User: The target is a bacterial CdiA-CT RNase A domain-containing protein.

Target sequence: MLTRSATYPDRETAQWATQAVVSQNEQLVHRWLTRADRERLTIEAHWPSRAEPVGQVLPQATMLAGHPPVDVRAARVVLKRAPDSALGFTVHATFPILP

Starting nanobody, numbered sequentially along the chain: QVQLQESGGGLVAAGGSLRLSCAASGNVDDLSSLGWYRQAPGKERELVASIYITGYLVYADSVKGRFTISRDNAKNTVYLAMASLKPEDTAVYYCAARDAYDDSDDYGYDRAPDYWGQGTQVTVSS

Folding the sequences together gives this model.
Amino acid sequence: MLTRSATYPDRETAQWATQAVVSQNEQLVHRWLTRADRERLTIEAHWPSRAEPVGQVLPQATMLAGHPPVDVRAARVVLKRAPDSALGFTVHATFPILP
Amino acid sequence: QVQLQESGGGLVAAGGSLRLSCAASGNVDDLSSLGWYRQAPGKERELVASIYITGYLVYADSVKGRFTISRDNAKNTVYLAMASLKPEDTAVYYCAARDAYDDSDDYGYDRAPDYWGQGTQVTVSS
Repeated sequence: MLTRSATYPDRETAQWATQAVVSQNEQLVHRWLTRADRERLTIEAHWPSRAEPVGQVLPQATMLAGHPPVDVRAARVVLKRAPDSALGFTVHATFPILP
Repeated sequence: QVQLQESGGGLVAAGGSLRLSCAASGNVDDLSSLGWYRQAPGKERELVASIYITGYLVYADSVKGRFTISRDNAKNTVYLAMASLKPEDTAVYYCAARDAYDDSDDYGYDRAPDYWGQGTQVTVSS
């Protein structure tokens, strides 16, 4: 099994990226919330022109070659249904990604 | 419950052009991205270009400036315009799509596409 890591640099960047992914996929989220099936929704967003990276990723091949983590400007968010919450979902996972 | 059908492959001389098409049908509103992969003989399948529902475009470095991905939302069709073709571009080209409603526990950076077409051969002669 490949070992990989993905990290945001701080809580503020994690919050910004997570909110941005959800907002940029609002129509998908809205359609998903109106369905009765599919427990999870996986969504992504990319900011190639952002001045600062949103996080770092360490692919197994990069790790095995002895190279440092890669700066990235994209993130993935996994939502899970939460019918008792105000939004109807919770953030199950959030992490930076290679595009 | 998405079906992908490629067309437009063939034999072309180096320096030439081709345009691939991929028609998507079924639950196409469930897709978060749609794009193209290729596999040359003896090589691993690699991303060529993809278009995300957010409007973001991705290209492999080897094709930047030569290939253009585009989408016709009314026809649920994605296109790959290939120009300045090289013998190294010879491969089977696959249309591929990612389902936004993936229930898998694998949410690492290398999540594979959920749907694949059967592929179309592109052969670039020297």

Reply: All structures and binding effects here are model predictions, not experimental measurements.

User: What does Ser104Pro do in the binder's CDR3?

Reply: Predicted binding is about the same. The serine's backbone hydrogen bond to target Arg40 gives way to a faint contact, while binder Arg111 gains a salt bridge with target Glu44. These changes may offset each other, and the starting design remains the incumbent.

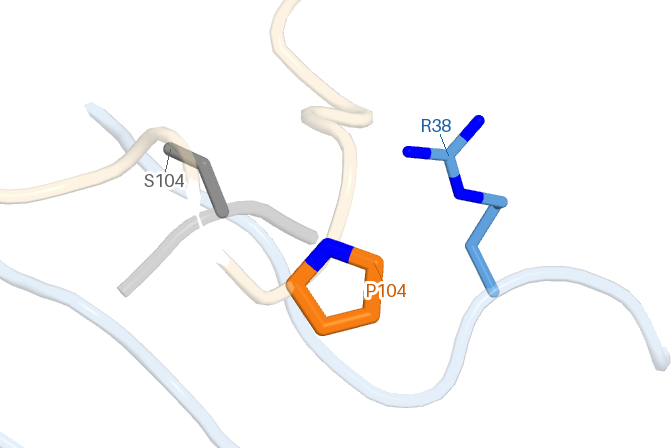
Ser104Pro near target Arg38, with the old side chain gray, the new one orange and target residues blue. In every panel, a dashed line is a polar contact in that particular model; the text counts only contacts that most of the models share.

User: What about Tyr109Ser, further along that loop?

Reply: The calculation has no clear preference. Tyrosine only grazes target Arg4 and Arg76, and serine still brushes Arg76, so removing the ring sacrifices little. Binder Arg98 also loses its like-charge approach to target Arg76.

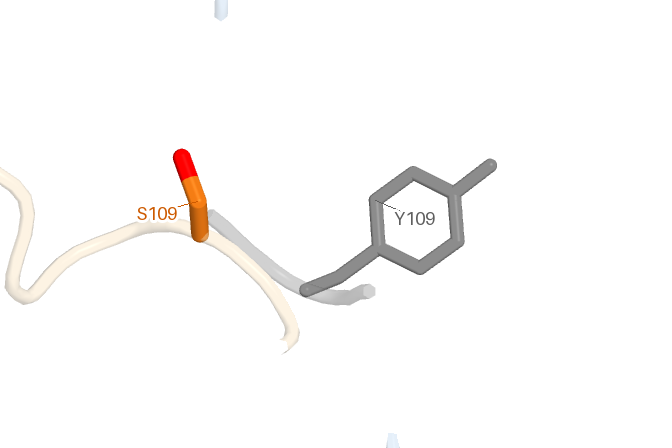
Tyr109Ser, with the old binder laid onto the new pose and no target residue close enough to draw.

User: And Tyr109Phe?

Reply: This mutant is level with the incumbent in the predictions. Without the hydroxyl, the ring settles against target Thr3, Ala6 and Phe95, and its backbone hydrogen-bonds to Arg76. Binder Tyr52 and Asp103 also gain contacts, but the fuller interface brings no clear advantage.

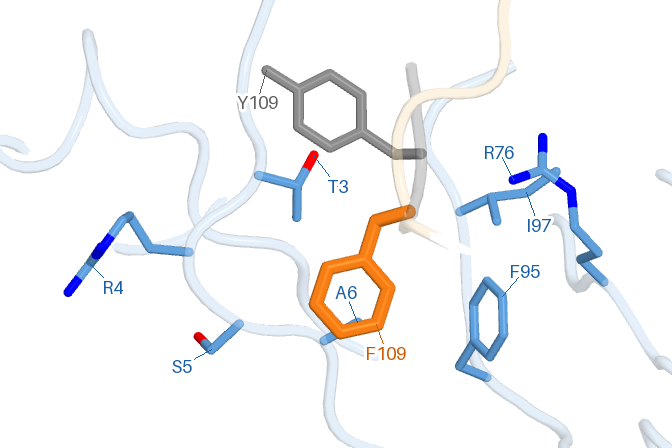
Tyr109Phe among target Thr3, Ala6, Arg76 and Phe95.

User: How does Asp105Glu fare in CDR3?

Reply: Computed binding hardly moves. Both acids form a salt bridge with target Arg40, suggesting that the pairing tolerates an extra methylene. Binder Asp103 adds a backbone hydrogen bond to the same arginine.

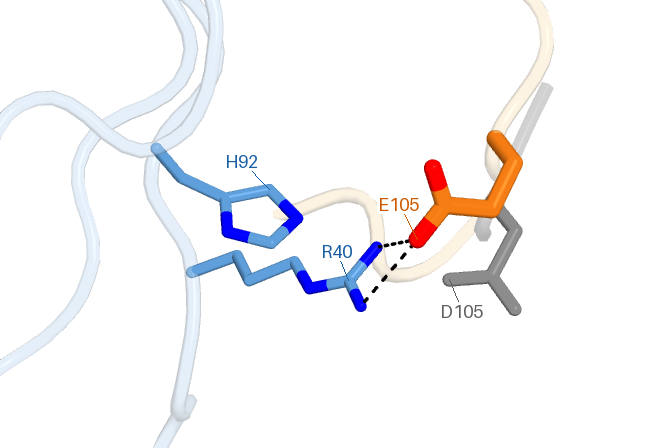
Asp105Glu beside target Arg40 and His92.

User: What happens with Tyr52Trp in CDR2?

Reply: It is neither favored nor disfavored by the calculation. The larger ring keeps tyrosine's contact with target His46 and extends to Glu44. Binder Arg111 pairs with that glutamate, but binder Ile53 loses its packing against target Leu28, a possible trade-off.

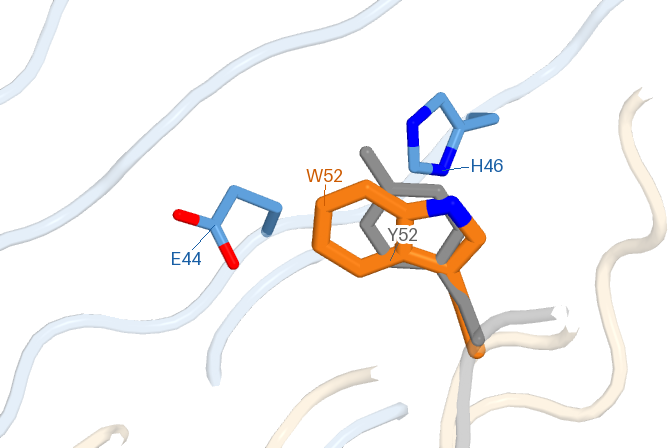
Tyr52Trp beside target Glu44 and His46.

User: What does Asp103Asn change in CDR3?

Reply: Predicted binding is essentially unchanged. Aspartate only skims target Arg38 and Arg40, and asparagine retains a light touch on Arg40. With no established salt bridge in this pose, the charge appears dispensable.

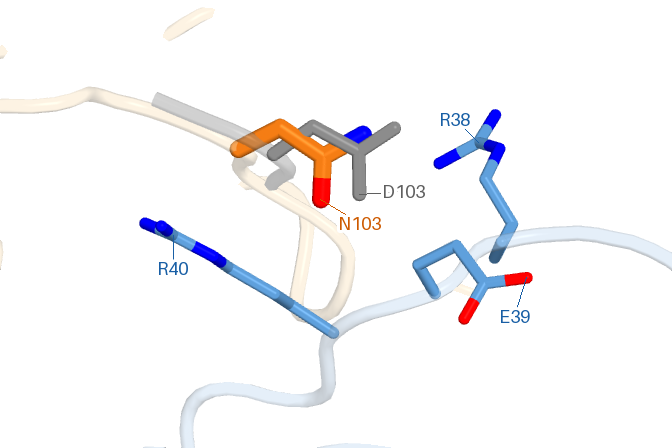
Asp103Asn near target Arg38, Glu39 and Arg40.

User: How about Tyr52Thr?

Reply: The calculation rates it alongside the incumbent. Tyrosine rests on target His46, whereas the shorter threonine scarcely reaches His46 or Glu44. The aromatic contact apparently contributes little.

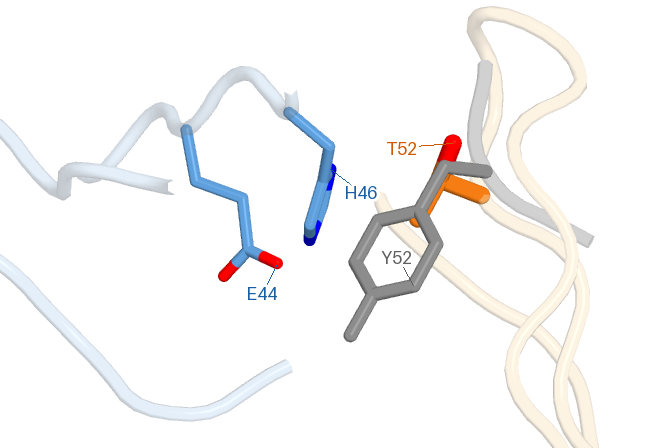
Tyr52Thr near target Glu44 and His46.

User: And Tyr56Phe, also in CDR2?

Reply: No real difference in binding is predicted. Either ring lies against target His46 and Pro48, so the hydroxyl seems unnecessary. Binder Asp30 picks up a salt bridge with target Arg38, without an overall gain.

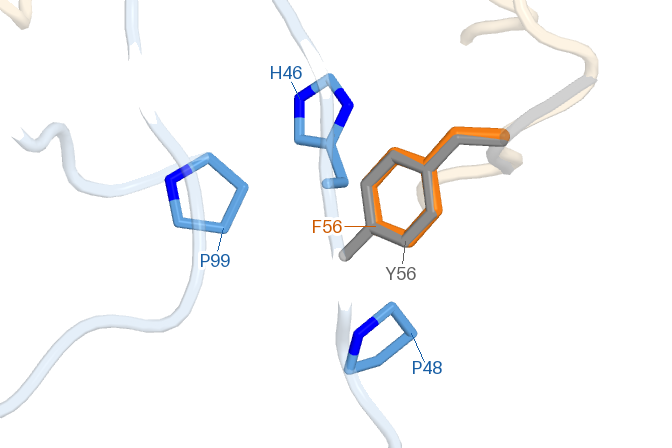
Tyr56Phe beside target His46, Pro48 and Pro99.

User: What comes of Arg111Tyr in CDR3?

Reply: Predicted binding stays about level. Arginine makes only glancing contact with target Thr42, Glu44 and Arg76, while tyrosine leans on Thr42. Exchanging a loosely engaged charge for a little packing seems an even trade.

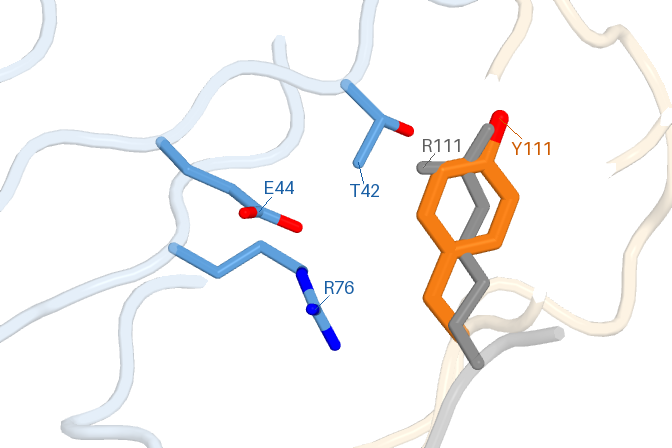
Arg111Tyr near target Thr42, Glu44 and Arg76.

User: What about Tyr109Ile?

Reply: The calculation finds little to separate it from the incumbent. Isoleucine nestles against target Thr3 and Phe95, replacing tyrosine's faint contacts with Arg4 and Arg76. Small polar, aromatic and branched side chains all appear acceptable here.

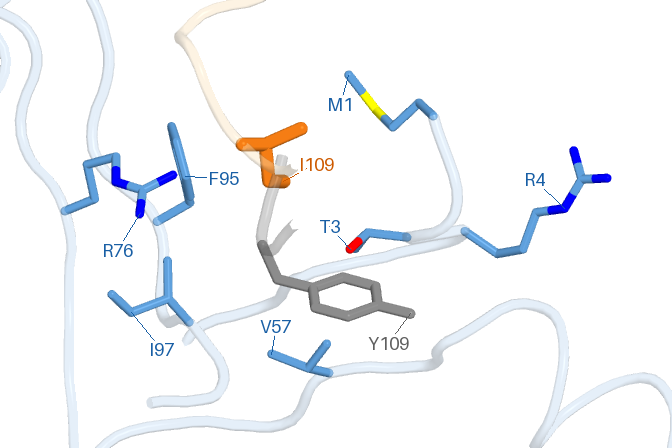
Tyr109Ile near target Thr3, Arg4, Arg76 and Phe95.

User: What does Thr54Arg do in CDR2?

Reply: This mutant is predicted to bind more weakly and is set aside. Threonine sits lightly against target Gln24, Asn25 and Glu44. Arginine could in principle pair with the glutamate, but no reliable binding pose emerges. The site may lack room for it, though an uncertain structure cannot establish the cause.

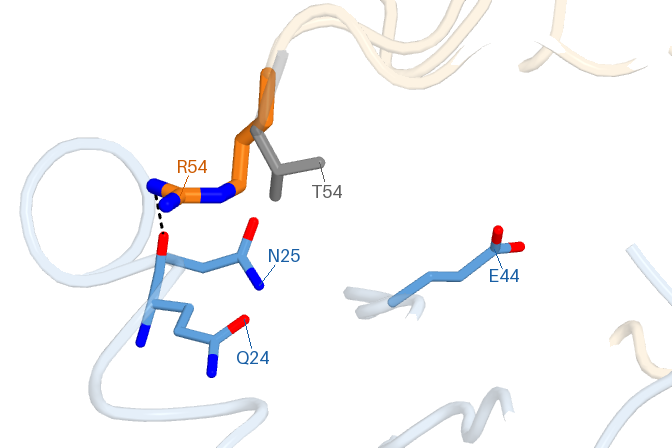
Thr54Arg with target Gln24, Asn25 and Glu44.

User: How does Tyr52Gln compare?

Reply: Its computed binding is similar to the incumbent's. Glutamine lies against target His46 as tyrosine does, so this contact needs no ring. Binder Asp103 gains a hydrogen bond to the backbone of target Glu39.

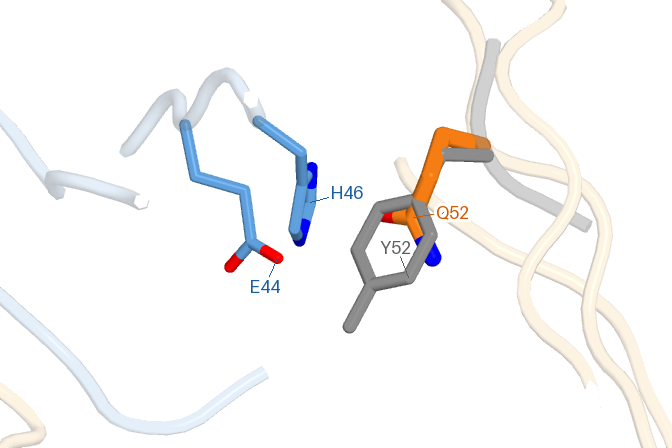
Tyr52Gln beside target Glu44 and His46.

User: And Thr54Leu?

Reply: It is disfavored by the calculation, so threonine stays. Leucine presses against target Gln24, which threonine only brushes, and binder Asp30 gains a salt bridge with target Arg38. These contacts do not explain the decline. Since arginine also fares worse, this polar patch may prefer a small side chain or threonine's hydroxyl.

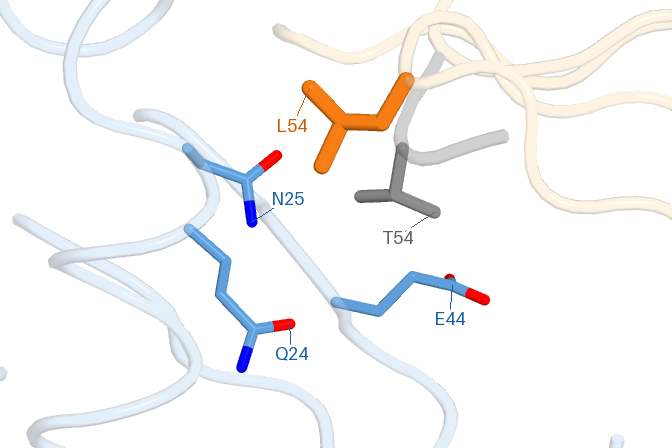
Thr54Leu beside target Gln24, Asn25 and Glu44.

User: What is the effect of Arg111Phe?

Reply: Binding is predicted to be much as before. Phenylalanine turns arginine's loose contacts with target Thr42 and Arg76 into closer packing, and binder Asp103, Tyr107 and Tyr109 add contacts of their own. As with tyrosine, a ring fits here without a clear benefit.

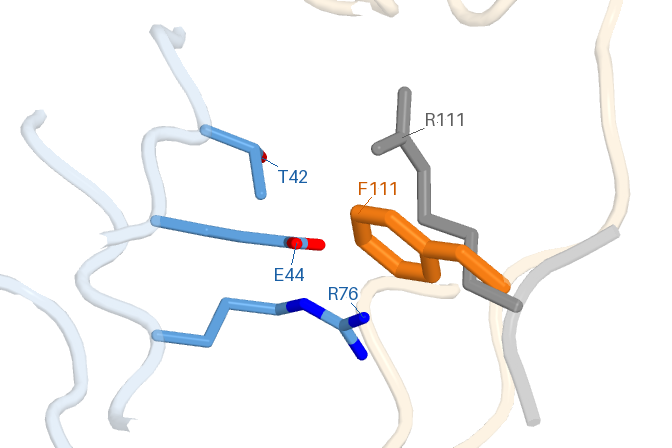
Arg111Phe beside target Thr42, Glu44 and Arg76.

User: What happens with Tyr101Trp in CDR3?

Reply: Weaker binding is predicted, and the substitution is dropped. Tyrosine is tucked among target Trp32, Arg35, Arg38 and Leu41. With tryptophan, the binder cannot be placed with confidence. The double ring may be too large for this pocket, though that is only an inference.

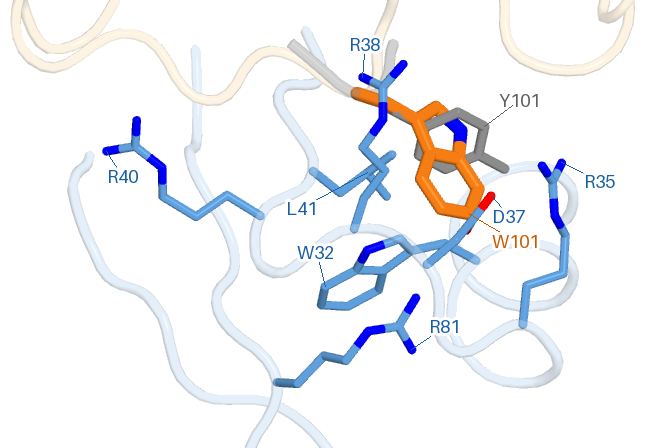
Tyr101Trp with target Trp32, Arg35, Arg38 and Leu41.

User: What about Tyr52Ser?

Reply: The predictions show no appreciable change, and the starting design is still the incumbent. Serine gives up the contact with target His46 and finds no lasting replacement. Binder Ile53 leaves target Leu28, while binder Asp30 pairs with target Arg38. Position 52 seems indifferent to size, from serine to tryptophan.

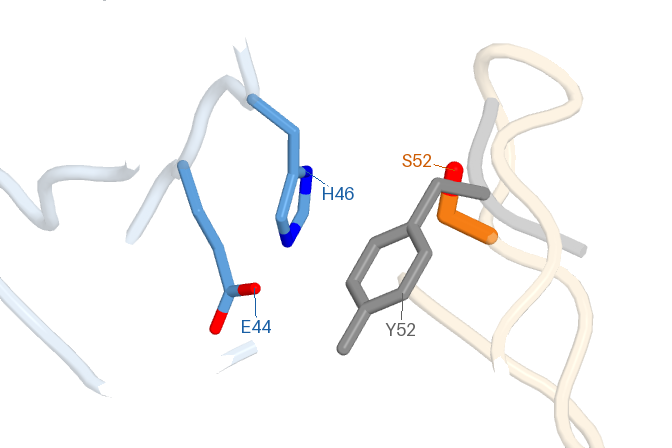
Tyr52Ser near target Glu44 and His46.

User: And Tyr101Phe?

Reply: This mutant is predicted to bind more tightly and becomes the incumbent. Phenylalanine keeps the contacts with target Trp32, Arg35, Arg38 and Leu41, reaches Leu28, and makes a backbone hydrogen bond to Arg38. Binder Asp103 engages target Arg38 and the Glu39 backbone, although binder Asp29 loses its backbone hydrogen bond to target Arg31.

Together with the tryptophan result, this suggests a snug, largely nonpolar pocket. A plain ring could sit well among the leucines, tryptophan and arginine stems without the cost of burying a hydroxyl.

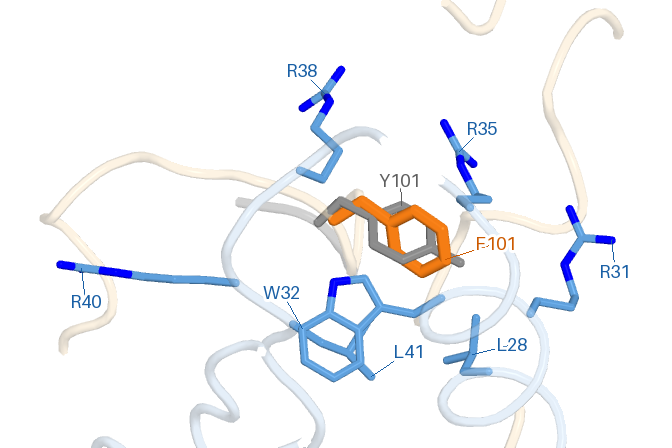
Tyr101Phe among target Leu28, Trp32, Arg35, Arg38 and Leu41.

User: With Phe101 in place, what does Val58Asn do in CDR2?

Reply: The calculation favors it by a large margin, making it the new incumbent. Valine has no persistent target contact, and asparagine just reaches Pro99, the target's last residue. In CDR3, binder Asp102 gains a backbone-to-backbone hydrogen bond with target Arg40, while binder Asp103 loses a bond to that residue's backbone. An amide may suit the chain's polar end better than valine does, but these modest changes do not account for so large a gain.

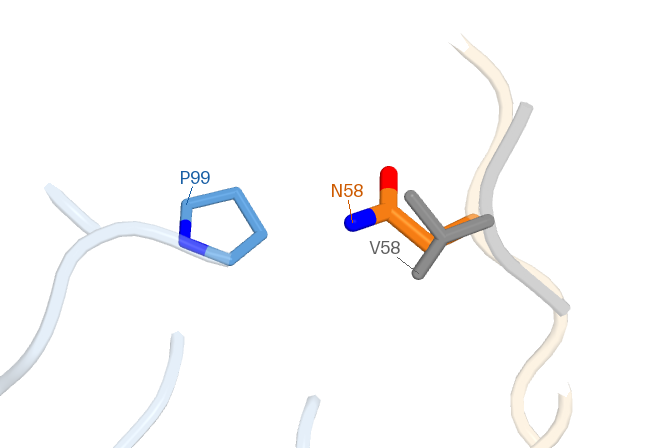
Val58Asn near target Pro99.

User: On top of Phe101 and Asn58, how does Asp30Arg fare in CDR1?

Reply: Tighter binding is predicted, and the substitution is kept. In the incumbent, aspartate forms salt bridges with target Arg31 and Arg35. Arginine instead pairs with target Asp37, though it lies near the like-charged Arg38. Binder Asp29 takes over the bridge to target Arg35 and regains its backbone bond to Arg31. Binder Asn58 now hydrogen-bonds to the backbone of target Pro99, while binder Phe101 loses its backbone bond to target Arg38.

The charge reversal plausibly helps because the neighboring aspartate can serve the basic helix, leaving position 30 free to reach an acid.

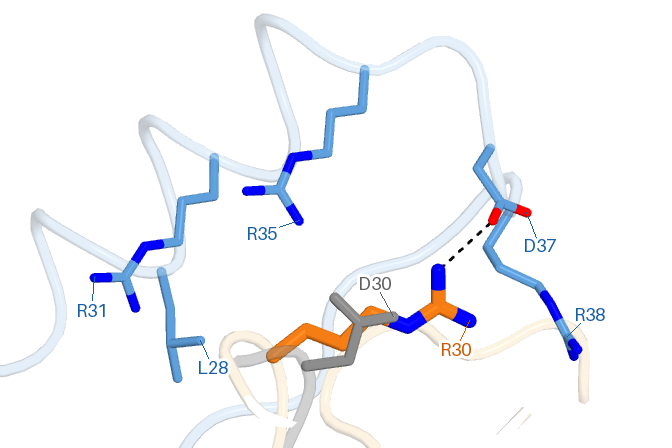
Asp30Arg near target Arg31, Arg35, Asp37 and Arg38.

User: Which design comes out best overall?

Reply: The one carrying Asp30Arg + Val58Asn + Tyr101Phe. It is predicted to bind far more tightly than the starting nanobody, with a confidently modelled interface.

Final sequence: QVQLQESGGGLVAAGGSLRLSCAASGNVDRLSSLGWYRQAPGKERELVASIYITGYLNYADSVKGRFTISRDNAKNTVYLAMASLKPEDTAVYYCAARDAFDDSDDYGYDRAPDYWGQGTQVTVSS

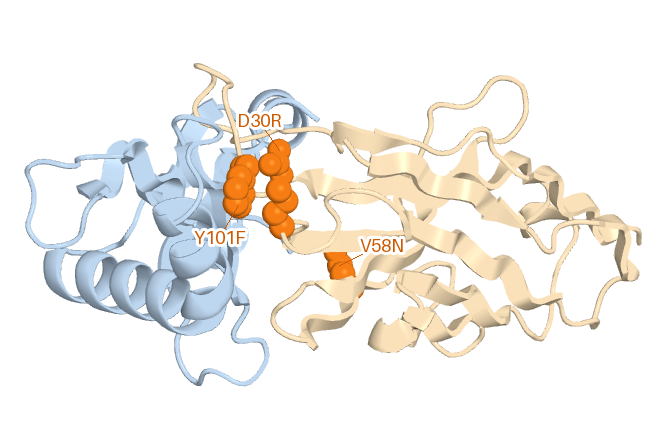
The final complex, with the target pale blue, the binder pale orange and side chains that differ from the start as orange spheres.

User: What does this target want from a binder?

Reply: The predictions favor an interface centered on CDR3, with phenylalanine at binder position 101 filling the pocket around target Trp32, Arg35, Arg38 and Leu41. Beside it, binder Ala100 and Asp102 pair backbone to backbone with the target strand at Thr42 and Arg40. Binder Asp103 and Asp105 meet target Arg38 and Arg40, although glutamate at 105 and asparagine at 103 are each tolerated in the starting design. Binder Tyr109 and Asp110 cover the target's N-terminal stretch.

In CDR1, the calculation favors an acid at binder position 29 facing target Arg35, next to arginine at 30 facing target Asp37. In CDR2, it prefers a small threonine at 54 by target Gln24 and a polar asparagine at 58 by target Pro99, and accepts either tyrosine or phenylalanine at 56 against target His46 and Pro48.

Binder positions 52, 109 and 111 accept varied side chains in the starting design, and extra packing there earns no clear predicted gain. What the predictions advise against is added bulk at the sensitive sites: tryptophan at 101, and arginine or leucine at 54.